Designing a minibinder against the melibiose operon regulatory protein

The target is the melibiose operon regulatory protein of Peptoniphilus harei, or possibly one domain of it.

Target sequence: MGFVYKNERLIQRANELIQVLKSEDILGISIKALDFIYDITREKTSEIRKSYQKEEGSEEIILIEEFIKNNLDKDITLDLLTKKFKISKSNLNNKFIRKFQYTPIKYLNNLRMMKAEEILTNTDKNITEIAMELGLTSPSNFTRSFKKFTGLSPSEYRKKEARSE

Starting binder sequence: MSLKEEFAKLFKKAIKALIKYVLNGFNEKDYEEVQKYGKELKEVAEKLKKEGKLSPYEQIVIYFVLNL

Modelled complex:
Amino acid sequence: MGFVYKNERLIQRANELIQVLKSEDILGISIKALDFIYDITREKTSEIRKSYQKEEGSEEIILIEEFIKNNLDKDITLDLLTKKFKISKSNLNNKFIRKFQYTPIKYLNNLRMMKAEEILTNTDKNITEIAMELGLTSPSNFTRSFKKFTGLSPSEYRKKEARSE
Amino acid sequence: MSLKEEFAKLFKKAIKALIKYVLNGFNEKDYEEVQKYGKELKEVAEKLKKEGKLSPYEQIVIYFVLNL
Repeated sequence: MGFVYKNERLIQRANELIQVLKSEDILGISIKALDFIYDITREKTSEIRKSYQKEEGSEEIILIEEFIKNNLDKDITLDLLTKKFKISKSNLNNKFIRKFQYTPIKYLNNLRMMKAEEILTNTDKNITEIAMELGLTSPSNFTRSFKKFTGLSPSEYRKKEARSE
Repeated sequence: MSLKEEFAKLFKKAIKALIKYVLNGFNEKDYEEVQKYGKELKEVAEKLKKEGKLSPYEQIVIYFVLNL
């Protein structure tokens, strides 16, 4: 089926929405969410067999995106991706930004931070365990990245989630 | 925490759950999480609506989340 493979527009919308979630502008988030919801309902109620925009490089970049999603715990570098998928750094970055609105490494980091939020909310794992589970090099790097992504340190995030829930 | 702060937190959680639902390929577990946050969000949203503090865009988003 390749359903995820054929929903590039939905993935693009999701990535746009991730970008605005950091803001305090709920109205702006709502507008982008409506675009996202519209595309979701259209895909669920109509034929999903949308053709690819272009064949060349489209499948390759989607495979790279899928590799990133399935290997968040691994040490994924730009060098690894270029060697594994036989693509230059320039080509990879340009094509990935065009399709997903991020470089591959920025995309990886965003997904890791979203997964970290889930782990902090649903488990008692400490910062070191979370960093290791997400393939991050150190707890301090994780803490800085997480605060940049959410506005809160991991411990502040967990405390805030516990109080509200 | 104020009602508006509670709404903003739940709204972002619902949207993040929706993002996960799509990115993970529309599985049932993620759908249930979307519905969970959607229901919690609706409760807070009804209180905000009575105070005139809920935008039409927010209302439409909540409606679609719950009927997805």

Every structure and every change in binding described here is a computed prediction, not a measurement.

The first round puts arginine in place of Lys36, a residue on the binder's second helix with no lasting hold on the target. Predicted binding is essentially unchanged, and the starting design is kept. Arginine makes no stable contact either, so the exchange of positive side chains probably leaves the interface alone.

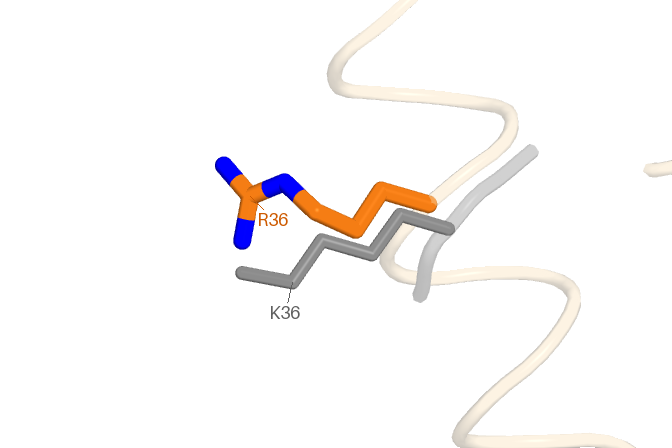
Arginine in place of binder Lys36, with the old side chain gray and the new one orange; target residues, blue in these close-ups, are too distant to appear here. Only one of the repeated predictions is pictured each time, with dashes for its possible hydrogen bonds; the description keeps to bonds found in a majority of the models.

Round 2 alters the binder's first helix, with lysine in place of Phe11, valine in place of Lys13 and isoleucine in place of Tyr21. Phe11 rests on target Ile26, Ile29 and Ser30, Lys13 forms a salt bridge with target Glu161, and Tyr21 grazes target Lys44. The variant scores far below the starting design, and no reliable binding arrangement emerges. A charge on a largely hydrophobic patch and a lost salt bridge are both plausible causes.

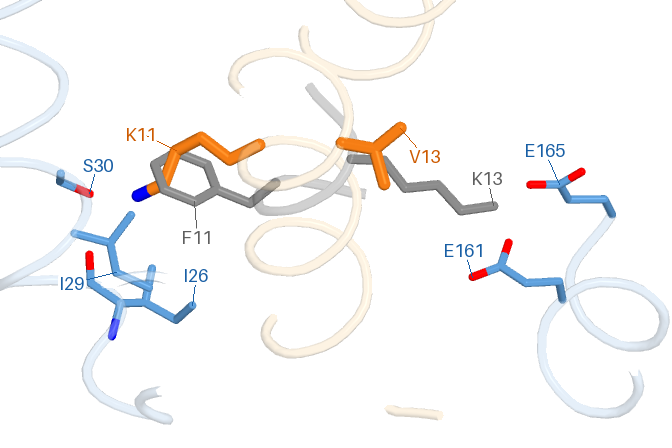
Lysine in place of Phe11 and valine in place of Lys13, overlaid on the earlier pose near target Ile26, Ile29, Ser30 and Glu161.

Round 3 tries arginine in place of Lys9, which lies against target Glu161 and hydrogen bonds to target Ser164 and the backbone of Lys160. The prediction comes out about level, and the replacement is not adopted. Arginine only brushes Lys160 and Ser164, which suggests that the lysine's hydrogen bonds contribute little.

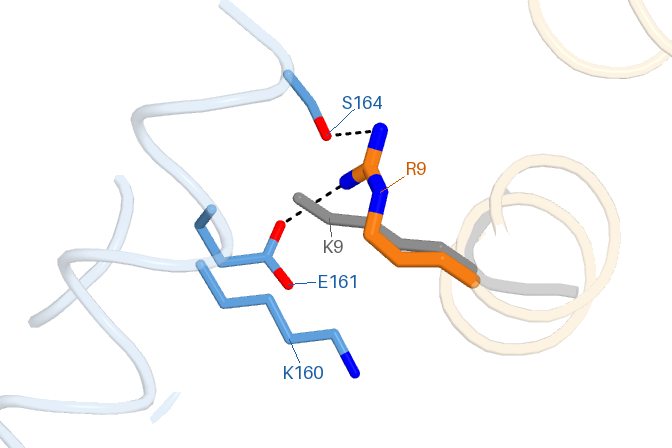
Arginine in place of Lys9, beside target Lys160, Glu161 and Ser164.

In round 4, tyrosine goes in place of Ala8, which touches target Ile26. This version underperforms in silico. Tyrosine still reaches Ile26, but the binder shifts: its Phe11 leaves target Ile26 and Ile29 for Ala33, and its Lys12 loses a hydrogen bond to the backbone of target Leu21. The ring seems too bulky for the original fit.

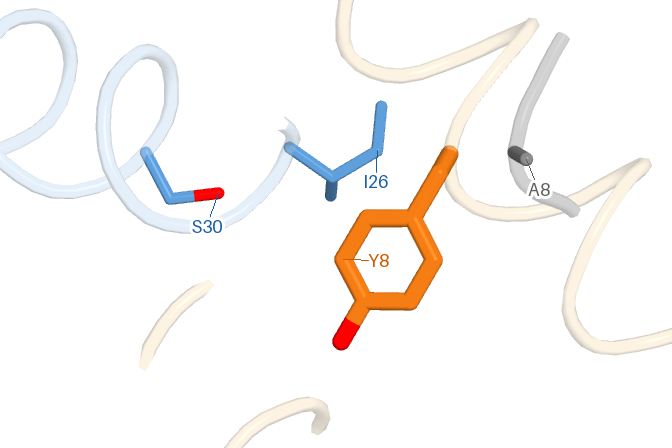
Tyrosine in place of Ala8 near target Ile26 and Ser30, with the old binder overlaid on the new pose.

Round 5 sets lysine in place of Val22, which nestles against target Leu10, Phe36 and Ile40. Predicted binding is much weaker, and the binder cannot be placed with confidence. These hydrophobic neighbors offer nothing to balance a charge, so burying lysine here is probably costly.

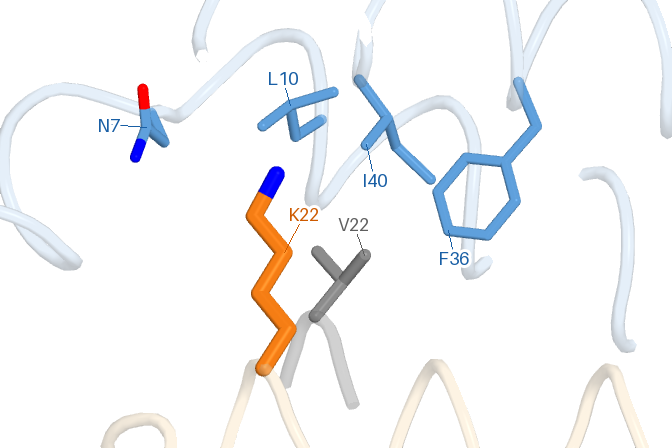
Lysine in place of Val22, overlaid on the earlier pose near target Leu10, Phe36 and Ile40.

Round 6 combines aspartate in place of Leu18 with glutamine in place of Glu58, on the binder's third helix. Leu18 contacts target Phe36, Ile37 and Ile40, while Glu58 leans on target Ile26. The pair comes out far behind in the prediction, without a dependable pose. Aspartate among hydrophobic side chains is the likelier cause, although neither replacement is tested alone.

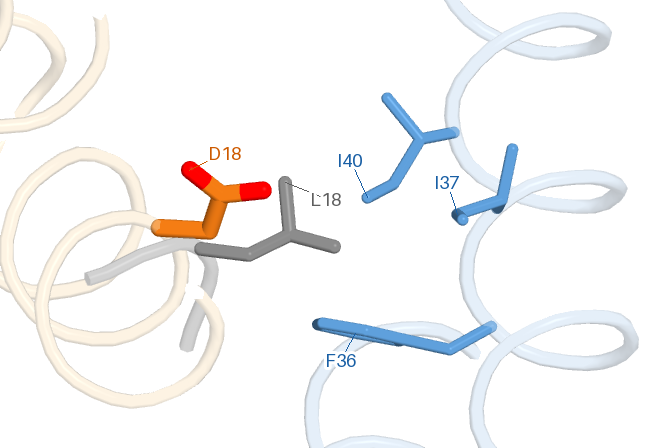
Aspartate in place of Leu18, overlaid on the earlier pose near target Phe36, Ile37 and Ile40.

Round 7 has phenylalanine in place of Lys13, methionine in place of Leu18 and threonine in place of Val22. The old residues supply the salt bridge to target Glu161 and the packing around target Phe36 and Ile40. The result scores below the starting design. The binder shifts, Phe13 lies against target Glu161 and Arg163 with no charge to pair, and neither Met18 nor Thr22 reaches Ile40. Any of these changes could contribute.

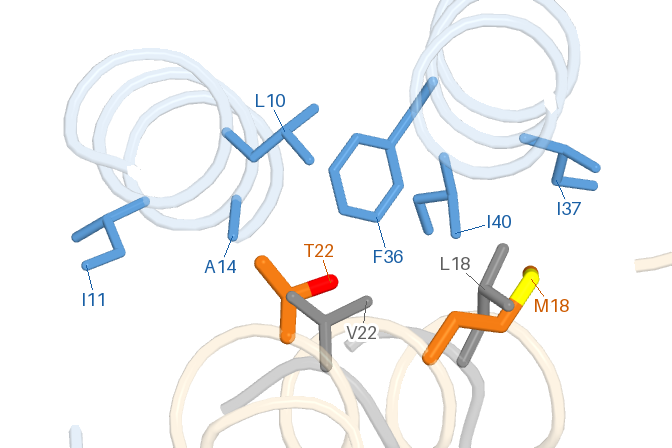
Threonine in place of Val22 and methionine in place of Leu18, near target Leu10, Phe36, Ile37 and Ile40.

Round 8 brings asparagine in place of Lys16, leucine in place of Glu58 and phenylalanine in place of Leu68. Lys16 touches target Leu21 and pairs with target Glu117, Glu58 meets target Ile26, and the backbone of the terminal Leu68 hydrogen bonds to target Lys44. Binding is predicted to be weaker, and the pose is uncertain. Asparagine cannot keep the salt bridge, which may be part of the reason.

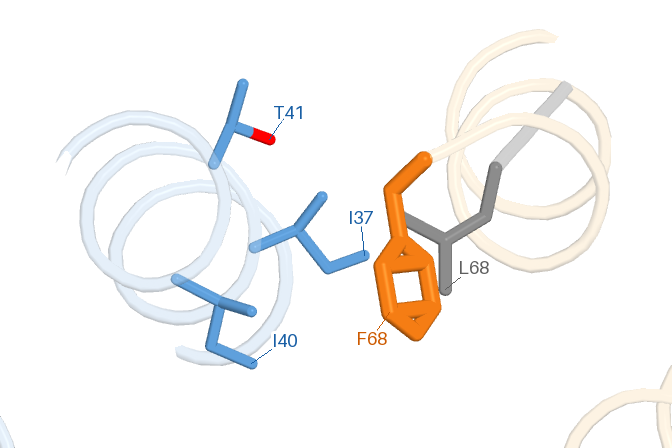
Phenylalanine in place of Leu68, near target Ile37, Ile40 and Thr41.

Round 9 uses aspartate in place of Lys13, serine in place of Lys16 and serine in place of Leu68. The lysines pair with target Glu161 and Glu117, and Leu68 meets target Lys44 through its backbone. The variant underperforms badly in silico and finds no convincing position. The likely problem is electrostatic, since both positive partners are gone and aspartate would repel Glu161.

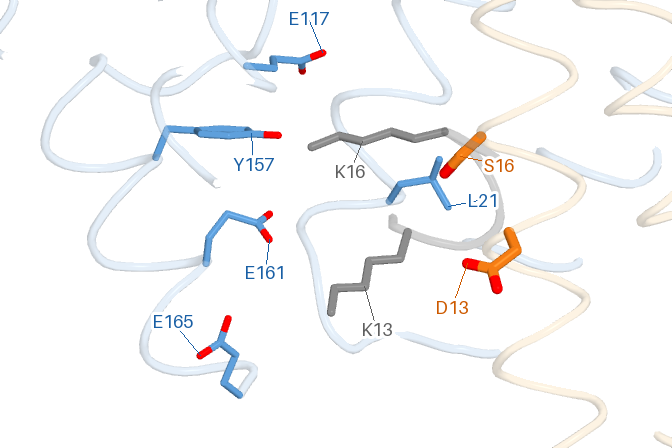
Serine in place of Lys16 and aspartate in place of Lys13, near target Leu21, Glu117 and Glu161.

Round 10 introduces glutamate in place of Ile15, which sits on target Leu17 and Leu21, and arginine in place of Lys20, which forms a salt bridge with target Glu118. It scores far below the starting design, with no trustworthy pose. Arginine preserves the charge, so suspicion falls mainly on a carboxylate facing the leucines.

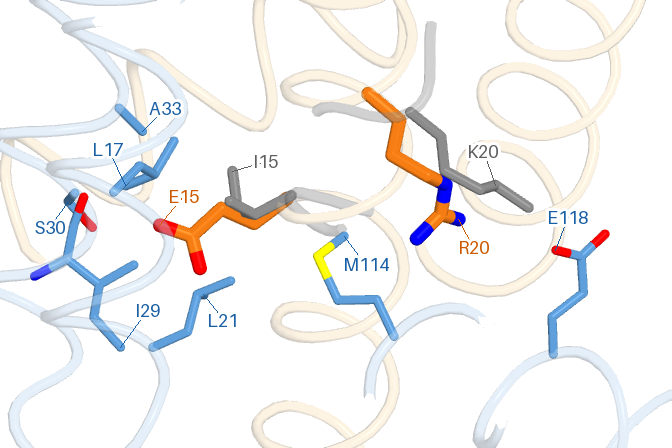
Glutamate in place of Ile15 and arginine in place of Lys20, overlaid on the earlier pose near target Leu17, Leu21, Met114 and Glu118.

Round 11 returns to the contact with target Ile26, with methionine in place of Ala8. The design comes out behind in the prediction, and its placement is unresolved. Taken with the tyrosine result, this suggests little room here even for a flexible side chain.

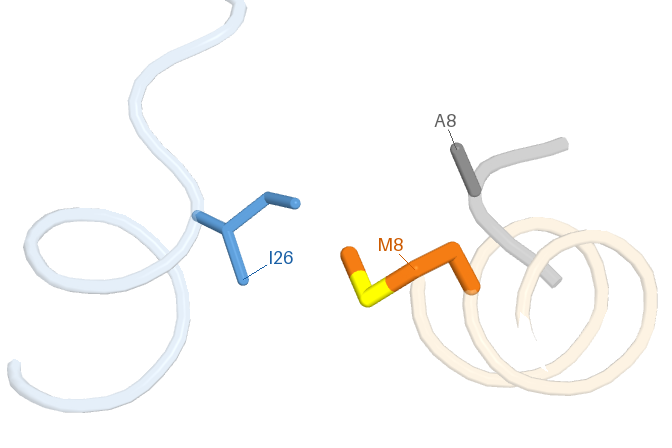
Methionine in place of Ala8, beside target Ile26.

Round 12 tests valine in place of Ile19 and glycine in place of Leu23. Ile19 packs against target Leu17, Ile18 and Met114, while Leu23 covers target Ile11 and Ala14 and makes a backbone hydrogen bond to target Lys69. Predicted binding weakens, and no clear pose is found. Both replacements remove hydrophobic surface, and glycine may also loosen the helix.

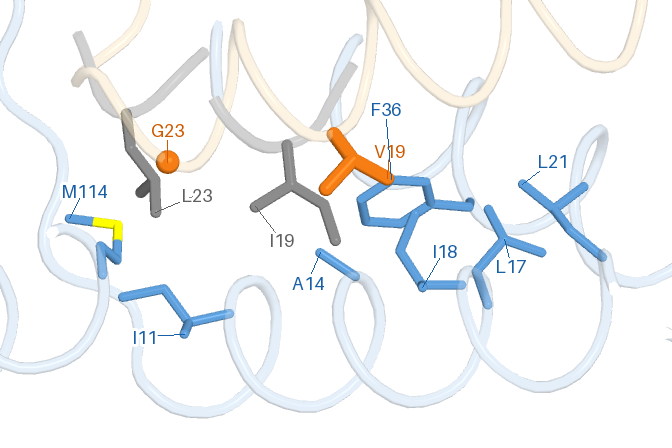
Valine in place of Ile19 and glycine in place of Leu23, near target Ile11, Ala14, Leu17, Ile18 and Met114.

Round 13 puts arginine in place of both Lys9, which meets target Lys160, Glu161 and Ser164, and Lys20, the partner of target Glu118. The combination outperforms the starting design in silico and becomes the best design so far. Arg9 now forms a salt bridge with Glu161, whereas Arg20 only skims target Met114 and Glu118. The new bridge may help, but Arg9 alone made no difference, so the gain could depend on Arg20 or on the two together.

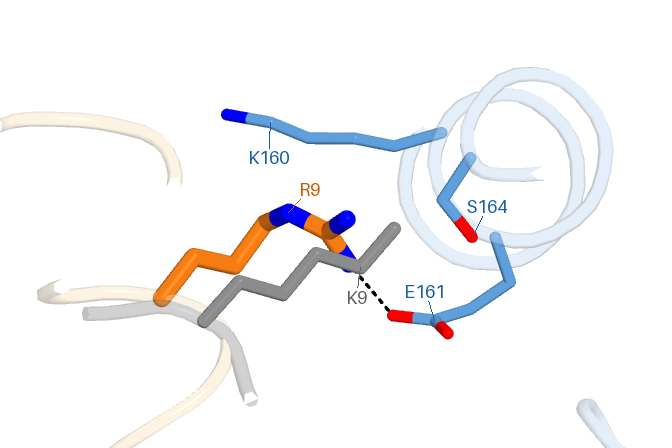
Arginine in place of Lys9, near target Lys160, Glu161 and Ser164.

Round 14, built on that design, has valine in place of Leu66, a third-helix residue with no persistent target contact. Predicted binding is stronger, and valine is carried forward. It makes no stable contact itself, but binder Val61 and Phe64 gain target Ile37 and Ile40, respectively, and binder Lys12 gains target Ile29, while binder Leu18 lets go of Ile37. The effect appears indirect, perhaps through how the helices settle together.

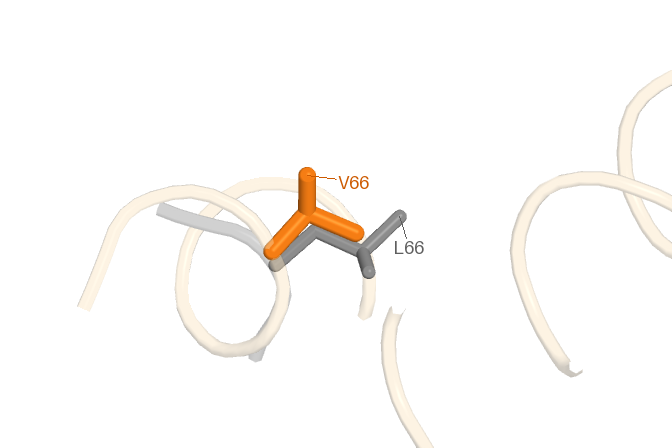
Valine in place of Leu66, with no target residue near enough to draw.

Round 15 places isoleucine in place of Val22, against target Leu10, Phe36 and Ile40. The variant scores far below the best design so far. Isoleucine keeps Phe36 and Ile40 but loses Leu10, binder Lys12 loses its hydrogen bond to target Leu21, and binder Val61 leaves target Ser30. Only a methylene group is added, so the site seems to demand a precise shape as well as hydrophobicity.

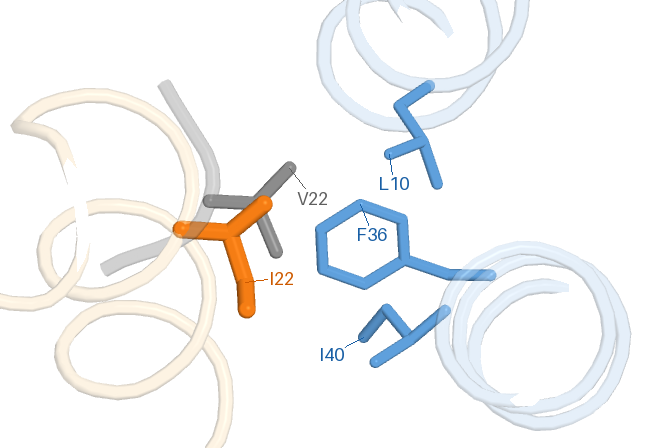
Isoleucine in place of Val22, beside target Leu10, Phe36 and Ile40.

Round 16 joins proline in place of Met1, leucine in place of Ile15 and tyrosine in place of Phe26. Met1 has no regular contact, Ile15 rests on target Leu17 and Leu21, and Phe26, in a loop, grazes target Leu10. The design comes out ahead in the prediction, and all three replacements are kept. Leu15 adds target Ala33 to its contacts and Tyr26 hydrogen bonds to target Glu43, while Pro1 stays uninvolved. These gains may outweigh contacts lost by binder Ala8 and Lys12, but no single replacement can be credited.

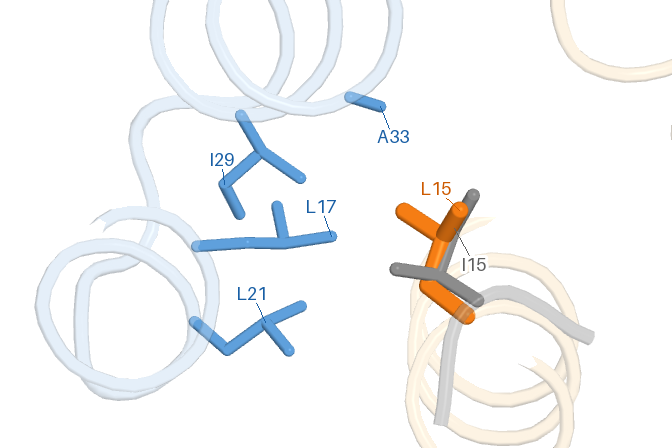
Leucine in place of Ile15, near target Leu17, Leu21, Ile29 and Ala33.

Round 17 takes phenylalanine in place of Leu15 and alanine in place of both Leu18 and Tyr26. Leu15 touches target Leu17, Leu21 and Ala33, Leu18 touches target Phe36 and Ile40, and Tyr26 bonds to target Glu43. Predicted binding is far weaker than for the best design so far. Phe15 reaches more widely, to target Val20, Phe36 and Ile37, but the binder shifts and Ala18 misses Ile40. The Glu43 hydrogen bond and the salt bridge of binder Arg9 are lost, so the new packing probably comes at the expense of the overall fit.

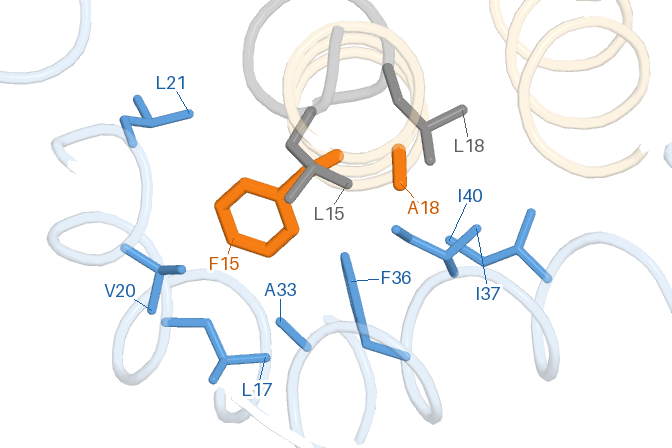
Phenylalanine in place of Leu15 and alanine in place of Leu18, near target Leu17, Leu21, Phe36, Ile37 and Ile40.

The best design overall is that of round 16, carrying Pro1, Arg9, Leu15, Arg20, Tyr26 and Val66. It scores far above the starting design, and its interface is predicted with confidence.

Final binder sequence: PSLKEEFARLFKKALKALIRYVLNGYNEKDYEEVQKYGKELKEVAEKLKKEGKLSPYEQIVIYFVVNL

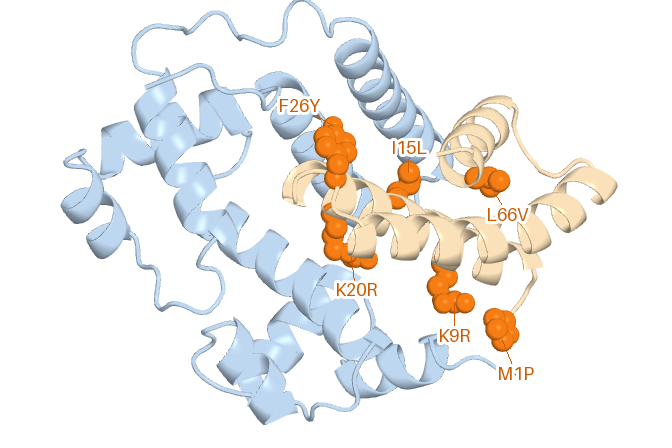
The final complex, with the target pale blue, the binder pale orange and the side chains that differ from the start as orange spheres.

For this target, the predictions favor a closely fitted hydrophobic face on the binder's first helix. Phe11 covers target Ile26 and Ile29, Leu15 and Ile19 lie over target Leu17, Leu18 and Val22 meet target Phe36 and Ile40, and Leu23 rests on target Ile11 and Ala14. From the third helix, Tyr57, Ile60, Val61 and Phe64 extend this face along target Leu34 and Ile37, with the smaller valine preferred at binder position 66.

Around that face, the predictions favor positive side chains at binder positions 9, 12, 13 and 16, opposite target Glu161, Glu24 and Glu117, along with Arg20 beside target Met114 and a hydrogen bond donor at position 26 for target Glu43, although most of this evidence comes from combined replacements. They disfavor charges within the hydrophobic face, loss of the positive charge at 13 or 16, and trimming of the packing residues. The clearest predicted limits are those found by single replacements: position 8 does best staying small, and position 22 staying valine.